# An antibody Fv against a Comamonas ArsR family regulator

A tyrosine on a helix of the target, an ArsR family transcriptional regulator from Comamonas, lay at the centre of this site, with loops from both antibody chains gathered around it. All structures and outcomes here came from computation, and none was tested at the bench.

Target sequence: MTDTEATRKNAKHLLYLMVNEELLRTGDGLDAESLGKVLERHGVGADAQQPTLDYACEQGWLRQGEGGELQITEAGFALD

Starting Fv: VH: EVQLVESGAEVKKPGSSVKVSCKASGYTFDDYPMHWVRQAPGQGLEWMGGIFPGPGYAYYAQKFQGRVTITADESTSTAYMELSSLRSEDTAVYYCARDLRPSRPGLGVWGQGTTVTVSS VL: QSALTQPASVSGSLGQSVTISCTGTSSDVGDLGYVSWYQQHPGKAPNLMIYETKLQSGVSNRFSGSKSGNTASLTISGLQAEDEADYYCSSSARNSKLVFGGGTKLTVL

Modelled complex:
């Protein structure tokens, strides 16, 4: 599994967790620290956390909100 | 066409284990959570757990924690559910089911069901 | 003891409407999350009818879903004989878990 493939899988899993563990919907979000804790609980170590968030933003699944939180977009909520 | 094909019926003794397989086809296996749901004769649906196959992380109903193990084999697009320490009340039809969408729950595709009979 | 409470049975006459409720408890589920409804005919696997408010492909628009507070509802209008089946709700629960309601047997007469 390449670093990019691992990062993609972690980002998709993060979107699943935001929707299904945190019960968030389109427009809802969490700050990066909280998302890092979600990732940490699921085996994504500190070095991989920021790349995962960056990847999700690059894909348009998350976007930065007014308060600095990362919010689920329509694309992230659909995720296909 | 998305399909989930489960392994055949099983007859087991109390105290043994059963492992049911669910072969997926027609989609990117790693991208969709897979769930296991059972139904005892004349009873309702009971969620046992699920797995997100990409990272390989499994989630379990509290009732089954410690007795159920859910795994996935990406190379064969197959999910597995193993239930140990079987008892007569584990007699049921065991379904695998896939979420309709990668991030949103809603079991849109179901296997045909695997009957497991536990008889003393 | 399901974390989602459904009536055990409901009945209605052909052409009428029925509503099946699904109510969560705050201790097990919290507020209802992502709610889905399934129809199951005898001897068959369940079939997803509605996830949230969206009808699945091939499902009649006689079926509709709604949610208010901690209760979701499935309404079936213009009842037909083939609607006689068992109906289950499901909801997302904390920590990436799902829960099912106990099921409702719909009798059409």
């Amino acid at each position: 599994m390449t670093d990019t493939e691992a990062t993609r899988k972690n980002a998709k899993h993060l979107l699943y967790l935001m929707v299904n563990e945190e019960l968030l919907r389109t427009g809802d979000g969490l700050d990066a620290e909280s998302l890092g804790k979600v990732l940490e609980r699921h085996g994504v170590g500190a070095d991989a956390q920021q790349p995962t968030l960056d990847y999700a933003c690059e894909q348009g699944w998350l976007r930065q909100g007014e308060g600095g939180e990362l919010q689920i977009t329509e694309a992230g909520f659909a995720l296909d | 066409e998305v399909q989930l094909v489960e392994s055949g019926a099983e007859v087991k003794k109390p105290g043994s284990s059963v492992k049911v397989s669910c072969k997926a086809s027609g989609y990117t296996f790693d991208d969709y959570p897979m769930h296991w749901v059972r139904q005892a004769p004349g009873q309702g649906l009971e969620w046992m757990g699920g797995i997100f196959p990409g990272p390989g992380y499994a989630y379990y109903a509290q009732k089954f924690q410690g007795r159920v193990t859910i795994t996935a084999d990406e190379s064969t697009s197959t999910a597995y559910m193993e239930l140990s320490s079987l008892r007569s009340e584990d007699t049921a039809v065991y379904y695998c089911a896939r979420d309709l969408r990668p991030s949103r729950p809603g079991l849109g595709v179901w296997g045909q069901g695997t009957t497991v009979t536990v008889s003393s | 003891q399901s974390a989602l409470t459904q009536p055990a049975s409901v009945s209605g006459s052909l052409g009428q409407s029925v509503t099946i409720s699904c109510t969560g408890t705050s201790s097990d589920v919290g507020d209802l999350g992502y709610v889905s409804w399934y129809q199951q005919h005898p001897g068959k696997a369940p079939n997803l009818m509605i996830y949230e408010t969206k009808l699945q492909s091939g499902v009649s628009n006689r079926f509709s879903g709604s949610k208010s507070g901690n209760t979701a509802s499935l309404t079936i209008s213009g009842l037909q004989a083939e609607d006689e089946a068992d109906y289950y709700c499901s909801s997302s629960a904390r920590n990436s878990k799902l829960v099912f309601g106990g099921g409702t047997k719909l009798t059409v007469l």

HC and LC mark the binder's heavy and light chains, each numbered sequentially, and residues without a prefix belong to the target.

That tyrosine, Tyr16, was surrounded by HC Pro33, HC Phe52, HC Tyr59 and LC Ser96. On one flank, HC Asp30 formed a salt bridge with Lys9, and HC Asp31 with Arg8 and Lys12. CDR-H3 reached a largely nonpolar patch formed by Leu15, Phe77 and Leu79.

## CDR-L3 and CDR-H2 around Tyr16

The first variant, LC S96F, ranked worse than the starting design. The CDR-L3 serine had rested against Tyr16 and made a main-chain hydrogen bond with Asn20. Phenylalanine kept the Tyr16 contact but lost the bond, while HC Tyr59 left Tyr16 and gained a hydrogen bond to His42. The ring may have disturbed the local packing.

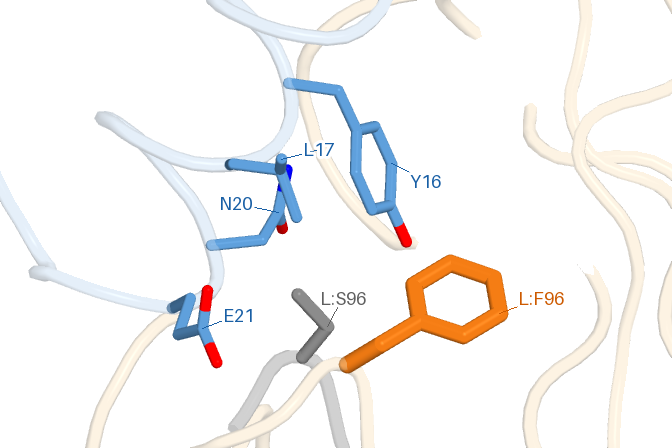
LC S96F beside target Tyr16 and Asn20, with the old side chain gray, the new one orange and target residues blue. These views use one predicted model apiece and draw its polar contacts as dashes; the text counts only contacts that most of the models share.

Combining HC Y59I with HC S103D scored far below the start, which remained the running best. HC Tyr59 had hydrogen-bonded to His13 and lain against Tyr16 and Leu17. HC Ser103 had touched Leu15 and Leu79 and bonded to the backbone of Gly76 and Phe77. The variant could not be placed reliably on the target. Losing the tyrosine and putting a charge among leucines were both plausible costs.

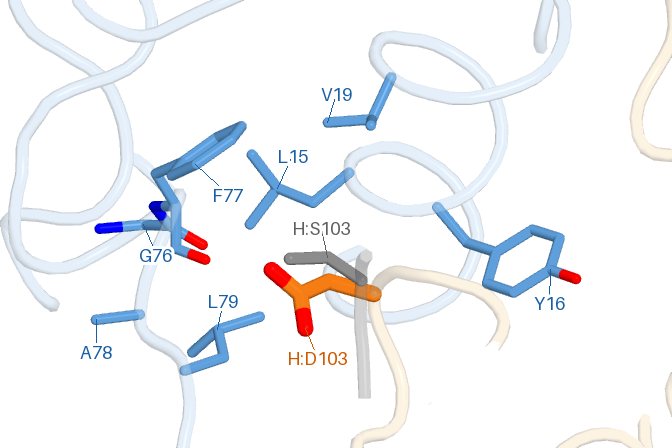
HC S103D among target Leu15, Gly76, Phe77 and Leu79.

## The tip of CDR-H3

On its own, HC S103W was predicted to impair binding. Tryptophan retained the serine's leucine contacts and reached Lys12, Tyr16 and Trp61, but the hydrogen bond to the Phe77 backbone disappeared and HC Pro102 came off Leu79. The indole was probably too bulky to sit there without shifting the loop.

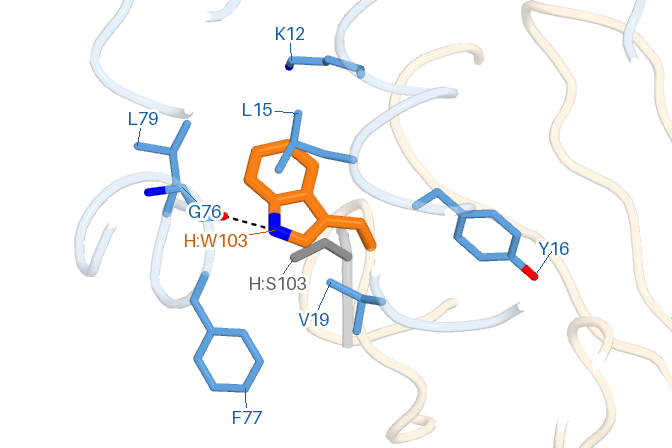
HC S103W with target Lys12, Leu15, Tyr16 and Leu79.

HC S103G with LC S96N also ranked worse. Glycine only grazed the patch, giving up the serine's packing and hydrogen bonds. LC Asn96 kept the main-chain bond to Asn20 and exchanged Tyr16 for Glu21, and HC Tyr59 lost Tyr16 too. An underfilled patch could explain the result, though neither change was isolated.

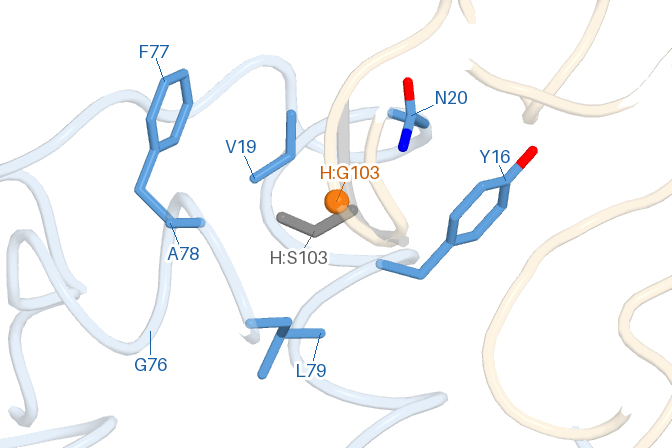
HC S103G near target Val19, Asn20, Phe77 and Leu79.

## The side chains enclosing Tyr16

The pair HC F52Q and LC S96Y was expected to hurt badly. HC Phe52 had covered Lys12, His13 and Tyr16 along the helix, and no trustworthy complex emerged for the variant. Glutamine would offer much less nonpolar surface, while the tyrosine put a ring where phenylalanine had already fared poorly.

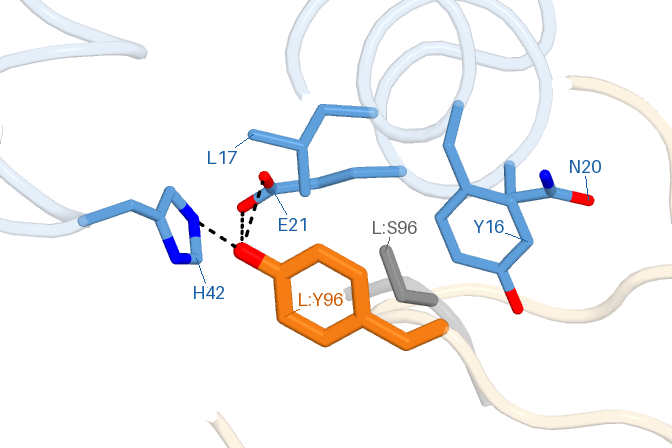
LC S96Y with target Tyr16, Leu17, Asn20 and His42.

HC P33I together with LC N95F scored below the running best. Isoleucine met Tyr16 as the proline had, and LC Phe95, like the asparagine, only brushed Asn20 and Glu21. The contacts did not explain the decline.

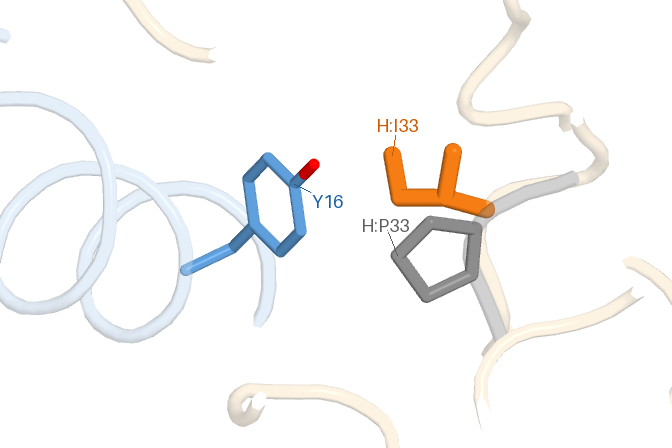
HC P33I next to target Tyr16.

## CDR-H3 from Leu79 to Asn20

The single change HC P102F ranked worse. Proline had touched only Leu79, whereas phenylalanine also reached Lys12, Tyr16 and Asp80. Meanwhile, HC Ser103 lost Leu79, and both HC Tyr59 and LC Ser96 lost Tyr16. Proline restricts the backbone, so it may have held the loop in a shape that suited its neighbours.

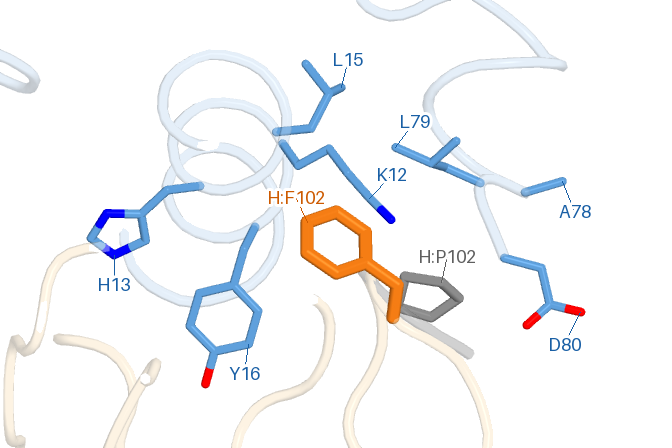
HC P102F among target Lys12, Tyr16, Leu79 and Asp80.

A variant carrying HC P102L and LC S96Y was predicted to impair binding severely. It replaced the proline on Leu79 and the serine on Tyr16, and its docking was too uncertain to interpret. A looser CDR-H3, crowding at CDR-L3, or both could have been responsible.

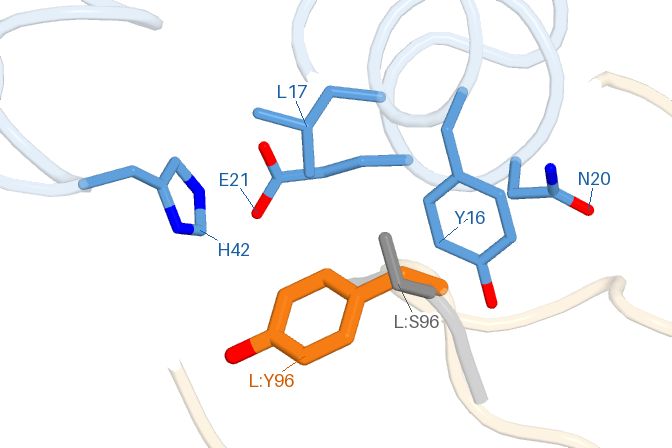
LC S96Y near target Tyr16, Asn20 and Glu21.

HC P105H with LC S96G scored below the running best, still the starting design. HC Pro105 had only skimmed Val19 and Asn20, while histidine lay against Tyr16 and Asn20 and hydrogen-bonded to Tyr16. LC Gly96 traded the serine's contacts for a backbone bond to Tyr16. The cost might have come from enclosing a polar ring or from glycine's flexibility.

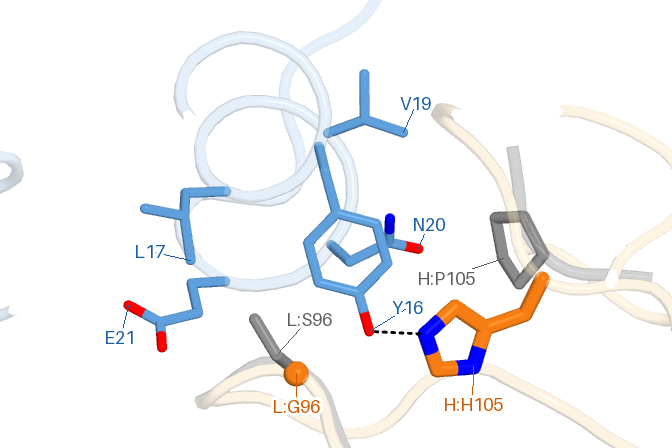
LC S96G and HC P105H around target Tyr16, Val19 and Asn20.

HC P105M ranked better and became the running best. Methionine settled against Tyr16 and Asn20, and its backbone hydrogen-bonded to Asn20. HC Pro55 gained a contact with Lys9, although LC Ser96 lost its hold on Tyr16 and Asn20. A flexible, nonpolar side chain seemed to fill space that proline had left open, and it was carried forward.

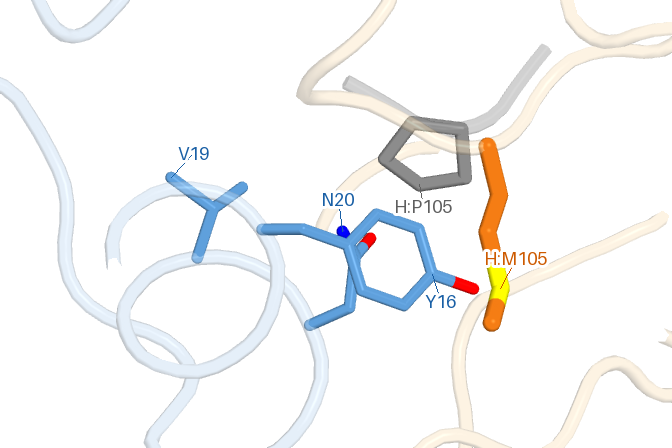
HC P105M beside target Tyr16, Val19 and Asn20.

## CDR-H1 and CDR-H2 along the helix

On that background, HC D31Y plus HC P33L ranked far worse. The changes removed the aspartate that paired with Arg8 and Lys12 and enlarged the residue against Tyr16. No dependable binding mode was predicted. Lost charge pairing was a likely contributor, but the leucine could not be cleared.

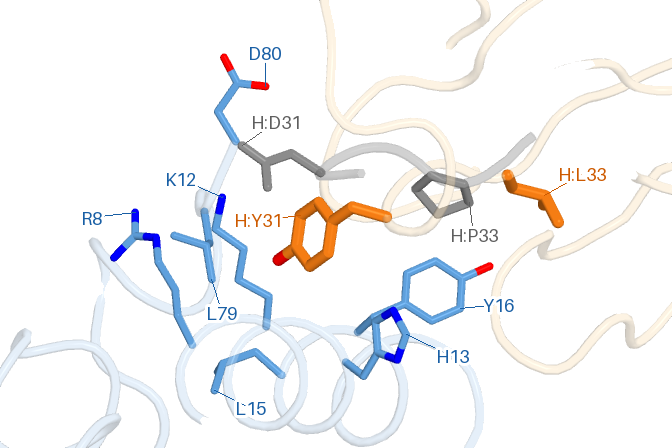
HC D31Y and HC P33L with target Arg8, Lys12 and Tyr16.

HC Y59S and HC P102R together fell far below the running best. There, HC Tyr59 had bonded to His13 and touched Leu17 and His42, while HC Pro102 had rested on Leu79. The new arrangement was unresolved. Serine was presumably too short to stand in for tyrosine, and arginine brought charge and flexibility to a nonpolar contact.

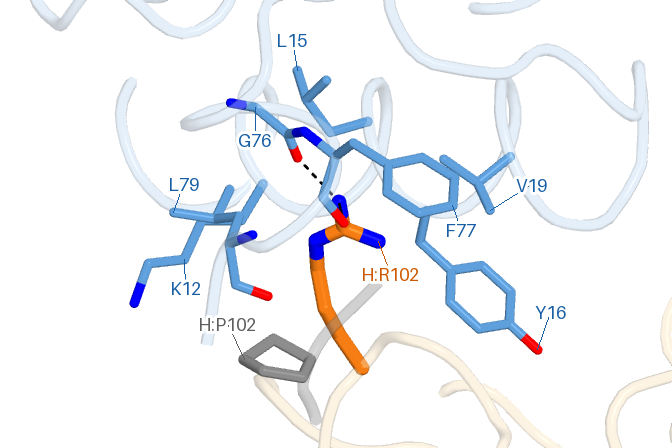
HC P102R near target Lys12, Leu15 and Leu79.

## The Leu15, Val19 and Leu79 patch

HC F52Y with HC S103V was expected to help, and both changes joined HC P105M in the running best. HC Tyr52 kept His13 and Tyr16 but let go of Lys12. Valine gave up the serine's bond to the Phe77 backbone, kept the backbone bond to Asn20, and added Leu15 and Val19 to the Leu79 contact. HC Tyr32, HC Arg101 and HC Pro102 all picked up Asp80, while some contacts lapsed, including that of HC Met105 with Tyr16. A small branched hydrocarbon plausibly suited the patch, but the credit could not be divided between the changes.

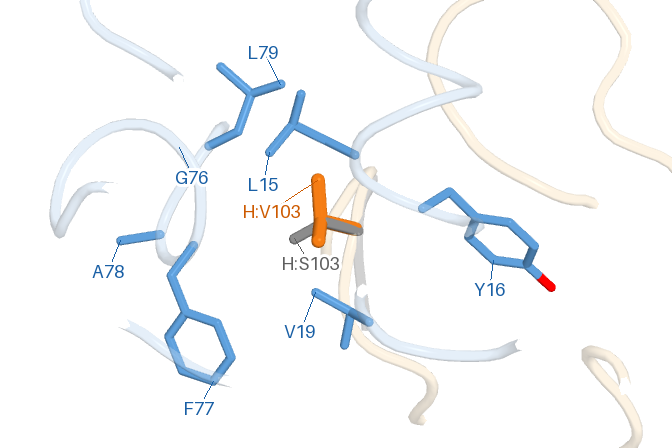
HC S103V among target Leu15, Val19 and Leu79.

HC V103W combined with HC R104L ranked far worse than this new running best. Tryptophan added Gly76 and Phe77 to the valine's packing but lost the backbone bond to Asn20. HC Arg104 had lain on Phe77, whereas the leucine touched and bonded to Asn20. HC Met105 came off Asn20, and HC Tyr32 and HC Pro102 off Asp80, suggesting that the loop had rearranged.

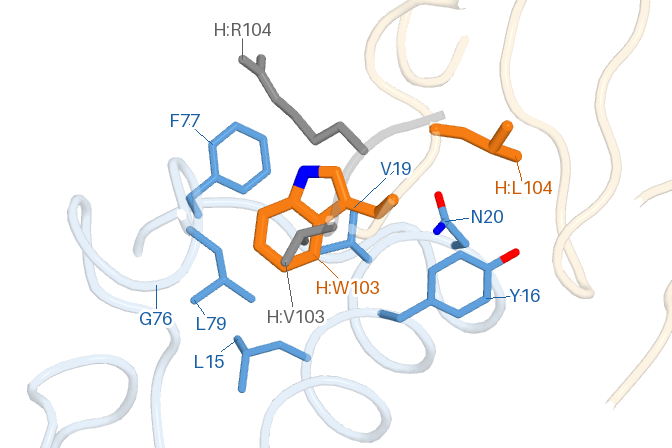
HC V103W and HC R104L with target Leu15, Asn20, Phe77 and Leu79.

HC V103L alone scored below the running best. Leucine kept Leu15, Leu79 and the Asn20 bond, but exchanged Val19 for Tyr16 and Phe77. HC Tyr32 and HC Arg101 lost Asp80, and LC Lys67 came near the like-charged Arg25. Even one extra carbon, with a different branch point, appeared to alter how the Fv sat.

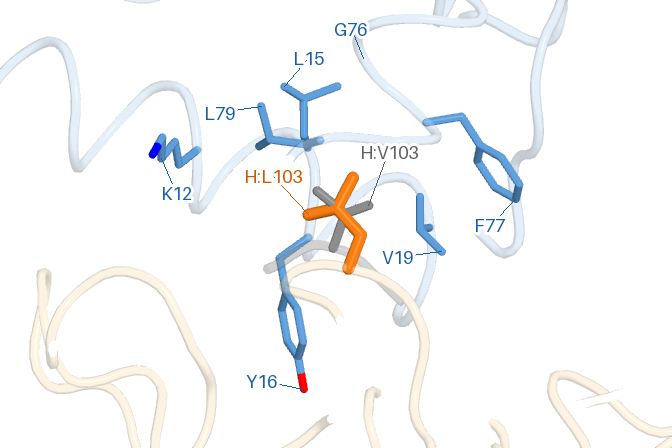
HC V103L beside target Leu15, Tyr16, Val19 and Phe77.

## The interface as a whole

The best design carried HC F52Y, HC S103V and HC P105M with an unchanged light chain, and it ranked far better than the start.

Final Fv: VH: EVQLVESGAEVKKPGSSVKVSCKASGYTFDDYPMHWVRQAPGQGLEWMGGIYPGPGYAYYAQKFQGRVTITADESTSTAYMELSSLRSEDTAVYYCARDLRPVRMGLGVWGQGTTVTVSS VL: QSALTQPASVSGSLGQSVTISCTGTSSDVGDLGYVSWYQQHPGKAPNLMIYETKLQSGVSNRFSGSKSGNTASLTISGLQAEDEADYYCSSSARNSKLVFGGGTKLTVL

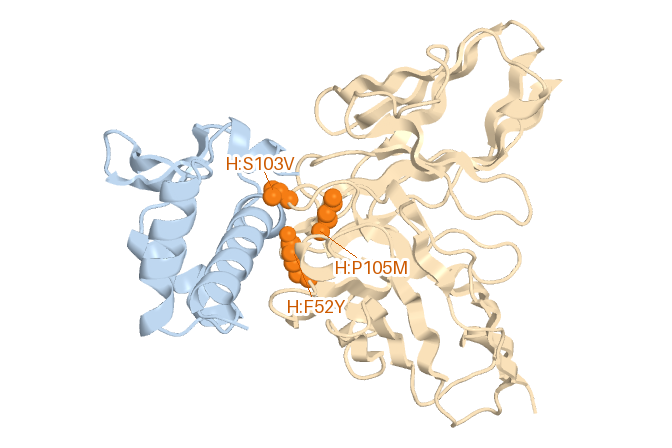
The final complex, with the target pale blue, the binder pale orange, and the HC F52Y, HC S103V and HC P105M side chains as orange spheres.

The predictions favored aromatic side chains at HC 52 and HC 59 over His13 and Tyr16, with aspartates retained at HC 30 and HC 31 facing Arg8, Lys9 and Lys12. In CDR-H3 they favored proline at HC 102 on Leu79, a compact valine at HC 103 among Leu15, Val19 and Leu79, arginine at HC 104 on Phe77, and methionine at HC 105 against Asn20. Serine remained the preferred residue at LC 96. Single changes supported the choices at HC 102, HC 103, HC 105 and LC 96, while the rest relied on paired changes or contacts alone.

The predictions argued against large rings at HC 102, HC 103 and LC 96 and, less directly, against a charge in the nonpolar patch or stripping the aromatic and acidic residues along the helix. Above all, they favored side chains that filled the available space, since bulkier ones often touched more of the target and still ranked worse.